# A nanobody against a Shimia response regulator

The binder covered a patch of its target, a response regulator from an unclassified Shimia, where an exposed strand lies between two helices, one of them rich in acidic residues.

Target sequence, possibly a single domain: MIENLMMIDDSAIEQKIYQKIVTRSEIVSNLHQFFEPERALEFMRTNRDFRADAILLDINMPRMNGFEFLEAATSEFGADFTNATVIMLTTSISERDMEKARSFEVVRAYINKPLKLDHLAMIDDLLTQDTD

Starting nanobody: QVQLQESGGGLVQAGGSLRLSCAASGTTYRIFAAGWYRQAPGKERELVASILRRGRTKYADSVKGRFTISRDNAKNTVYLQMNSLKPEDTAVYYCAVITGRFISLSGDFDYWGQGTQVTVSS

The structures and effects on binding described here are a prediction model's presumably reasonable guesses, and none was measured. Numbering runs sequentially along each chain rather than following an antibody scheme. Each step mutated the binder and was compared with the current lead, the best design up to then.

## CDR3 along the target strand

Step 1 changed Phe102 to Ile and Ser106 to Asn. The phenylalanine had rested against target Met98, Ala101, Arg102, Val107 and Tyr110, and the serine had hydrogen-bonded to target Tyr110 and Asn112. The pair was expected to help, and became the current lead. Ile102 lay against target Arg102 and Val107 to Ala109, while Asn106 packed against target Ile111 and Asn112 and bonded to the latter's backbone. CDR3 may have fitted the strand more closely, though neither mutation could be credited alone.

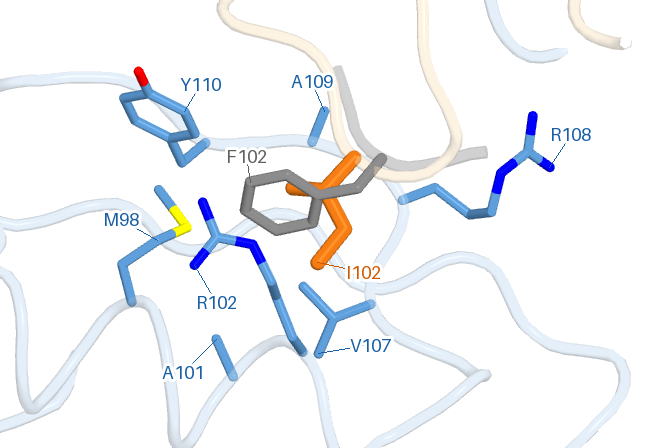
Phe102 to Ile near target Met98, Arg102 and Val107 to Tyr110, with the old side chain gray, the new one orange and target residues blue. Dashes in these pictures mark polar contacts in a single prediction; the discussion ignores those that don't recur across predictions.

Step 2 tried Ile103 to Trp and Ser104 to Arg. Ile103 had paired its backbone with target Arg108 and Tyr110, and Ser104 had touched that tyrosine. This was expected to hurt badly, and the model could not place the binder reliably. Backbone pairing needs a close approach, which such large side chains might obstruct.

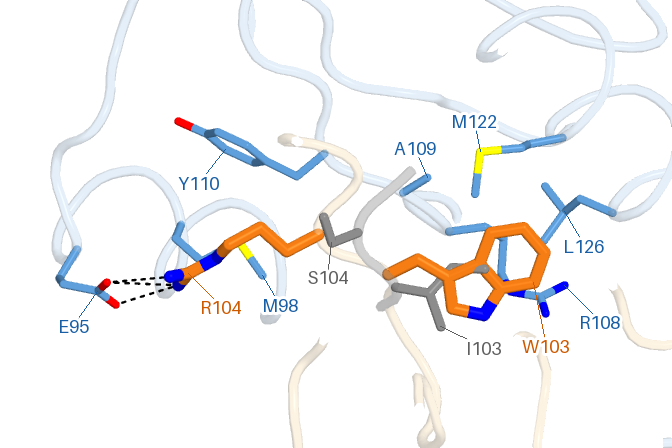
Ile103 to Trp and Ser104 to Arg, with target Met98, Arg108, Tyr110 and Leu126.

Step 3 returned Ile102 to Phe and changed Asn106 to Asp, altering the contacts with target Arg102, Val107 to Ala109, Ile111 and Asn112. The combination was expected to hurt. Phe102 resumed its original contacts, while Asp106 gained a hydrogen bond to target His119 but stopped packing against Ile111 and Asn112. Looser contact with the strand may have outweighed the new bond.

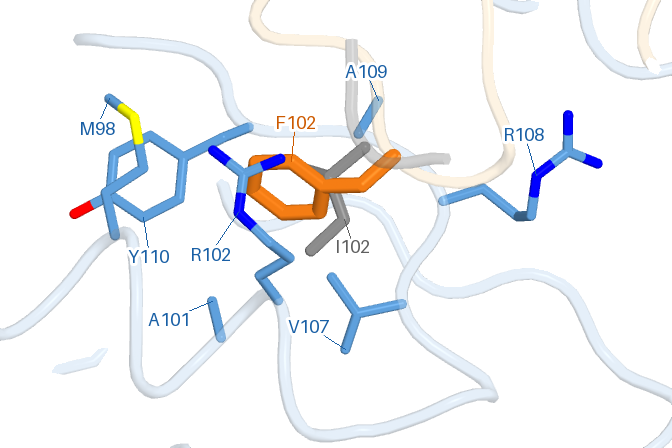
Ile102 to Phe beside target Met98, Ala101, Arg102 and Tyr110.

## Between the strand and the acidic helix

Step 4 combined Arg54 to His with Leu105 to Tyr. The arginine had hydrogen-bonded to target Asp125 and Thr128. The leucine had nestled among target Ala109, Ile111 and Met122, its backbone paired with Tyr110. Together they were expected to hurt severely, and no dependable complex emerged. A rigid ring with a hydroxyl may fit that nonpolar hollow poorly.

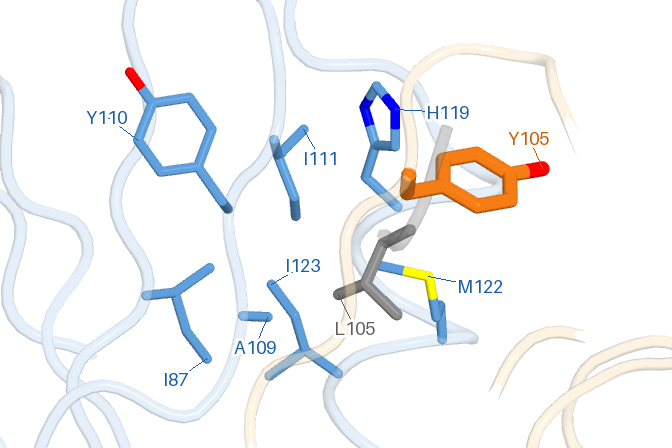
Leu105 to Tyr among target Ala109, Ile111, Met122 and Ile123.

In step 5, Leu105 to Trp, in the same hollow, accompanied Arg101 to Glu, which replaced a hydrogen-bond donor to the backbone of target Arg102. Heavy harm was expected, and the binder's placement was uncertain. Tryptophan may have been too large, and glutamate cannot donate to a backbone carbonyl.

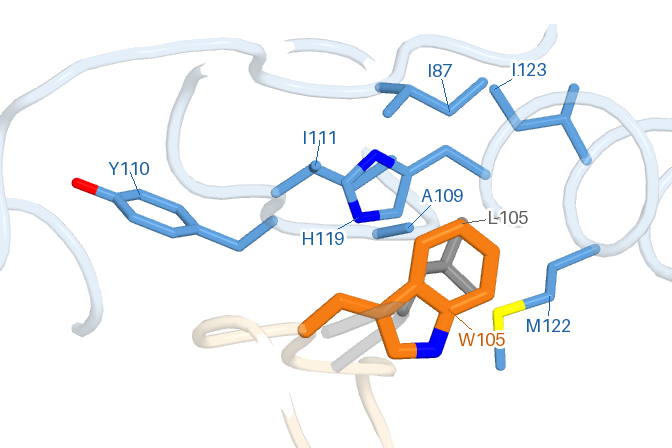
Leu105 to Trp with target Ile87, Ala109, Ile111 and Met122.

## The helices on either side

Step 6 changed Phe32 to Trp and Ile102 to Leu. Phe32 had covered target Met122 and Leu126, while Ile102 had lain between target Arg102 and the strand. These mutations were expected to hurt. Trp32 kept only Met122, and Leu102 added target Met98, but binder Ser104 lost target Tyr110. The larger ring perhaps matched the helix less well.

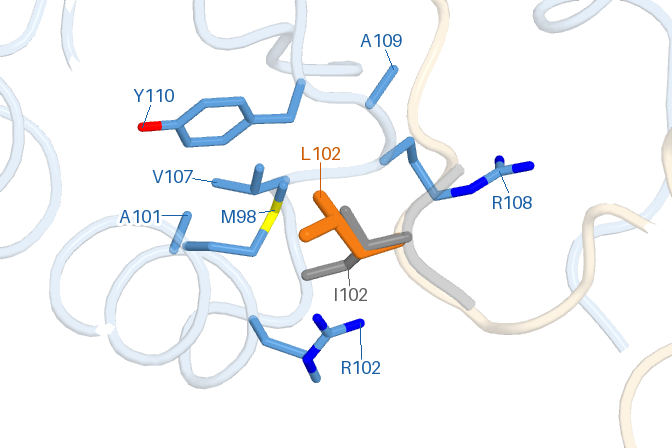
Ile102 to Leu near target Met98, Arg102 and Val107 to Tyr110.

Step 7 made Arg30 to Val, Phe32 to Tyr, Arg54 to Leu and Asn106 to Pro. The old residues had, respectively, formed a salt bridge with target Asp130, covered Met122 and Leu126, and bonded to Asp125 and Thr128 and to Asn112. The set was expected to hurt greatly, with no trustworthy binding position. Removing polar partners from the acidic surface was one plausible cause, and proline's constraint on CDR3 another.

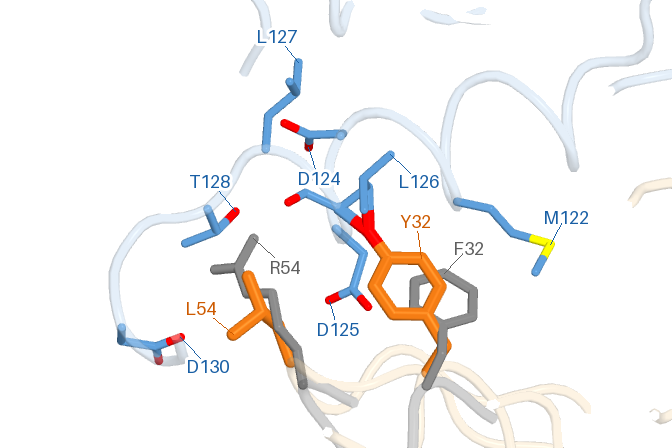
Phe32 to Tyr and Arg54 to Leu facing target Met122, Asp125, Leu126 and Thr128.

Step 8 paired Arg101 to Tyr with Ile102 to Leu, where the old residues had bonded to target Arg102 and packed between it and the strand. The model's expectation was that this would hurt. Tyr101 found target Glu105 and Arg108, but Leu102 lost Val107 and Arg108, and binder residues 104 to 106 each gave up strand packing. The loop seemed to have traded away part of its fit.

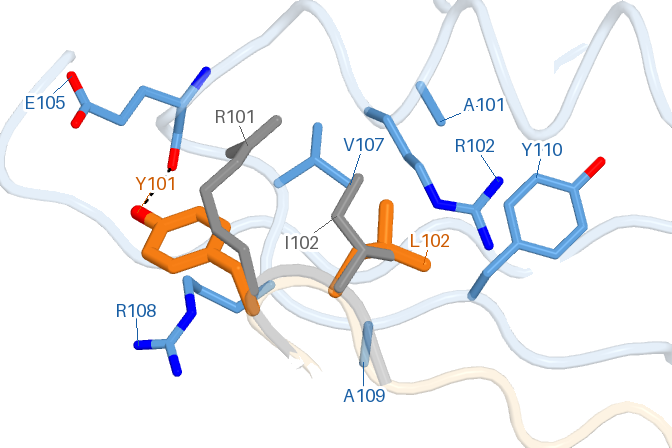
Ile102 to Leu and Arg101 to Tyr, with target Arg102, Glu105, Val107 and Arg108.

Step 9 introduced Lys58 to His and Ser104 to Leu. The lysine had formed a salt bridge with target Asp118, and the serine had touched target Tyr110. This too was expected to hurt. His58 had no stable partner, Leu104 only grazed target Arg102 and Tyr110, and binder Asn106 lost its bond to target Asn112. Mostly neutral histidine was probably a poor substitute opposite aspartate.

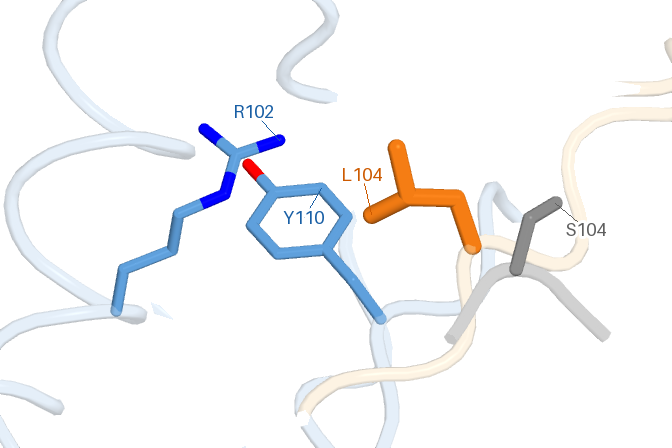
Ser104 to Leu beside target Arg102 and Tyr110.

Step 10 took Arg56 to Lys and Arg101 to Leu. Arg56 had only brushed target Ala121 and Met122, whereas Arg101 had bonded to the backbone of target Arg102. The pair was expected to hurt sharply, leaving the complex poorly defined. Leu101 was the likelier cause, since its side chain cannot hydrogen-bond.

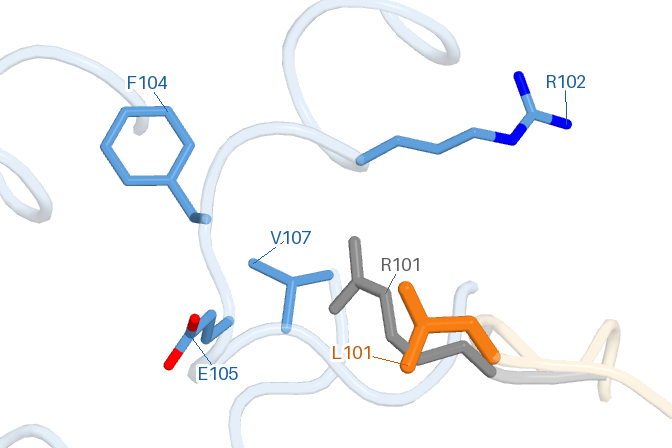
Arg101 to Leu near target Arg102, Phe104, Glu105 and Val107.

## The paired backbones and their neighbors

Step 11 changed Arg101 to Ser, Ile103 to Leu, Leu105 to Asn and Asn106 to Pro. Between them, the old residues had bonded to the backbones of target Arg102, Arg108, Tyr110 and Asn112 and filled the hollow by Met122. The rewrite was expected to hurt a great deal, and no arrangement was convincing. A polar group in the hollow or a distorted strand could explain this.

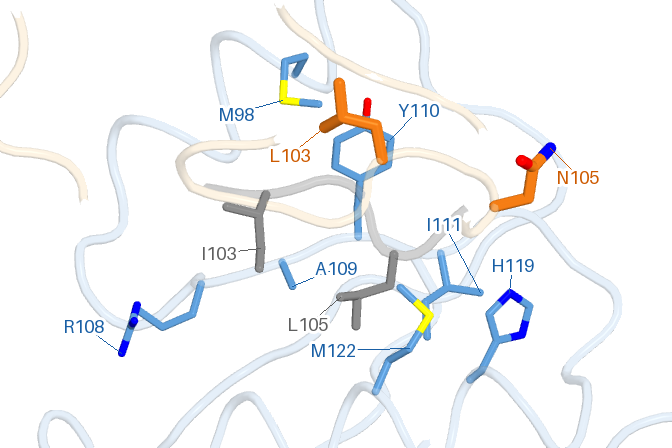
Leu105 to Asn and Ile103 to Leu, laid onto the current lead's pose near target Arg108 to Ile111 and Met122.

Step 12 brought Leu52 to His, Arg54 to Lys, Ile103 to Thr and Asn106 to Gln. Leu52 had grazed target Met122 and Asp125, Arg54 had held Asp125 and Thr128, and the other two had bonded to the strand. These were expected to hurt considerably, and the binder found no secure position. Added polarity at 52 and 103 may have been costly beside nonpolar surface.

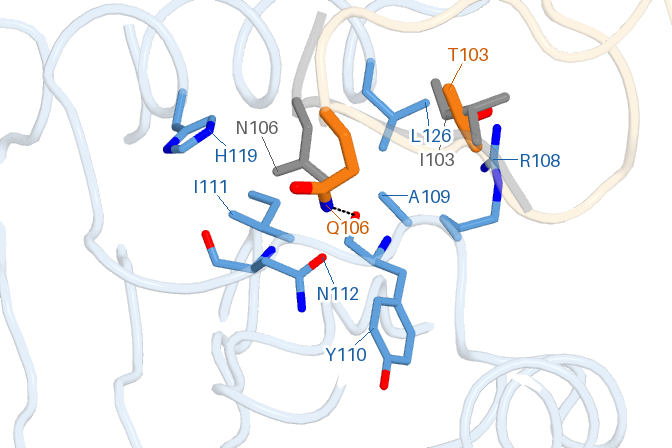
Asn106 to Gln and Ile103 to Thr along target Arg108 to Asn112.

Step 13 tested Arg54 to Lys and Asn106 to Asp, replacing the partners of target Asp125 and Thr128 and of Ile111 and Asn112. They were expected to hurt. Lys54 formed a salt bridge with target Asp124 but lost the arginine's hydrogen bonds. Asp106 bonded to target Asn112 and His119 but left Ile111, as in step 3, hinting that a neutral amide suited this position better.

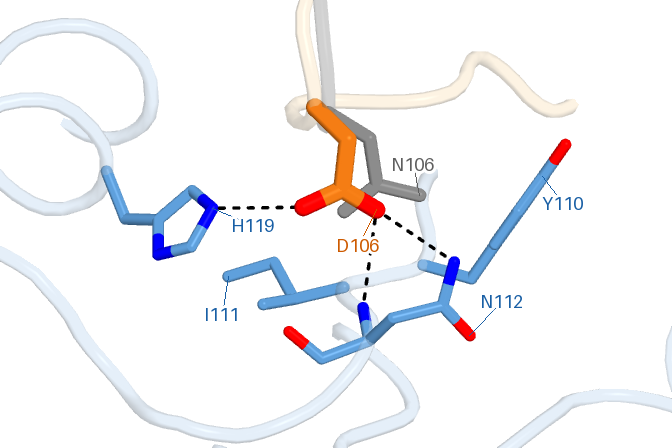
Asn106 to Asp with target Ile111, Asn112 and His119.

Step 14 made Ile103 to Leu and Leu105 to Lys, both at positions paired with target Tyr110. The changes were expected to hurt badly, with no credible placement. Burying a charge where leucine had met target Ile111 and Met122 would be costly, and Leu103 lacked the branching next to the backbone that favors strands.

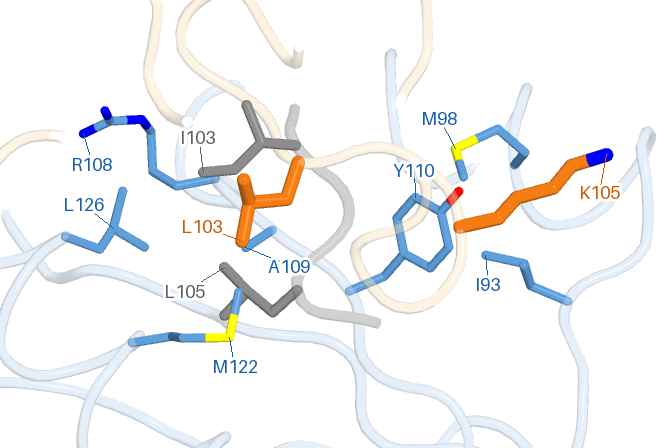
Leu105 to Lys and Ile103 to Leu, laid onto the current lead's pose by target Arg108 to Tyr110, Met122 and Leu126.

## CDR1, CDR2 and the base of CDR3

Step 15 changed Phe32 to Ala and Arg101 to His, removing the ring over target Met122 and Leu126 and the donor to target Arg102. Serious harm was expected, and the model settled on no clear complex. Alanine probably left the patch uncovered, and histidine may have lacked the reach.

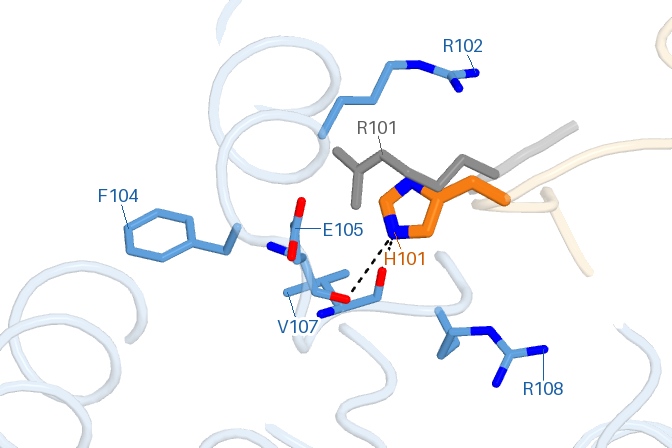
Arg101 to His beside target Arg102, Glu105 and Arg108.

Step 16 changed Ala33 to Leu and Arg54 to Ser. Ala33 had had no lasting contact, while Arg54 had engaged target Asp125 and Thr128. The pair was expected to help, and became the current lead. Leu33 brushed target Met122, and Ser54 bonded to Asp125 through both backbone and side chain. Binder Arg53 gained a salt bridge to that aspartate, though it also approached the like-charged target Arg108, and CDR3 lost some strand packing. A compact donor may have suited Asp125, but the contacts did not fully explain the gain.

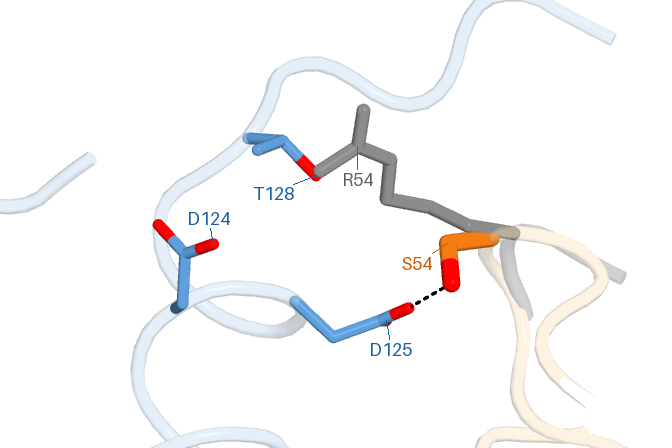
Arg54 to Ser facing target Asp124, Asp125 and Thr128.

Step 17 combined Ala34 to Met, Arg56 to Ile, Ile103 to Val and Asp110 to Asn. Ile103 had paired with target Arg108 and Tyr110, Arg56 had grazed target Ala121 and Asp124, and the others had made no regular contact. This set was expected to help and was kept. Val103 retained the pairing and added target Ala109, while the other new residues had no steady partners. Binder Arg101 bonded to the backbone of target Phe104, and binder Arg53 lost both its repulsion with target Arg108 and its bonds to Asp125. Valine may have seated the loop better, though its share was not isolated.

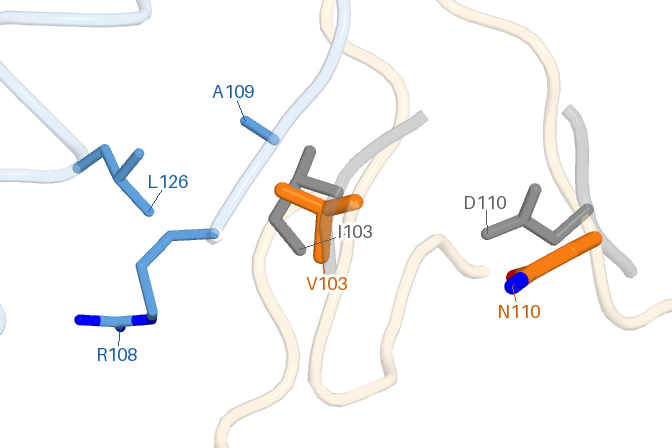
Ile103 to Val and Asp110 to Asn, with target Arg108, Ala109 and Leu126.

## The whole interface

Step 17 gave the best design overall, carrying the mutations from steps 1, 16 and 17. It was predicted to bind far better than the start, with a confidently modelled interface.

Final nanobody: QVQLQESGGGLVQAGGSLRLSCAASGTTYRIFLMGWYRQAPGKERELVASILRSGITKYADSVKGRFTISRDNAKNTVYLQMNSLKPEDTAVYYCAVITGRIVSLNGDFNYWGQGTQVTVSS

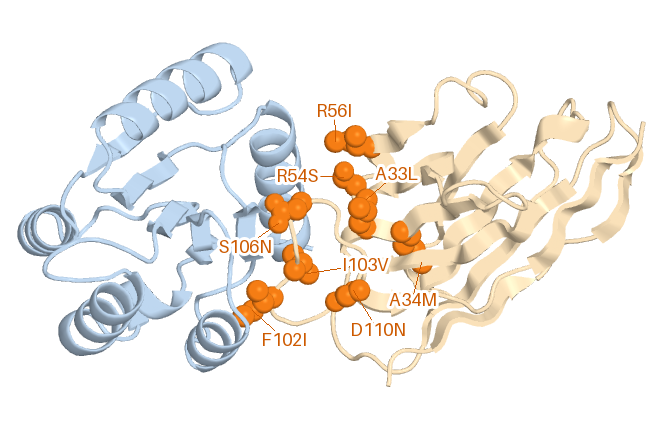
The final complex, with the target pale blue, the binder pale orange and side chains that differ from the start as orange spheres.

Because mutations always came in groups, single-position preferences remained inferences. The predictions favored a CDR3 paired backbone to backbone with target Arg108 and Tyr110. Along it, they favored arginine at binder position 101 to reach backbone carbonyls, compact branched hydrocarbons at 102 and 103, a small residue at 104 and asparagine at 106. Leucine at 105 filled the hollow formed by target Ala109, Ile111, Met122 and Ile123.

On the acidic helix, the favored binder residues were Phe32 over target Met122 and Leu126, Leu52 against Met122, Ser54 bonding to Asp125, and Arg30 paired with Asp130. The predictions argued against designs that put bulk at 103 or 104, aromatic or polar groups at 105, or proline or aspartate at 106, and against those that gave up Arg101, Phe32 or Lys58.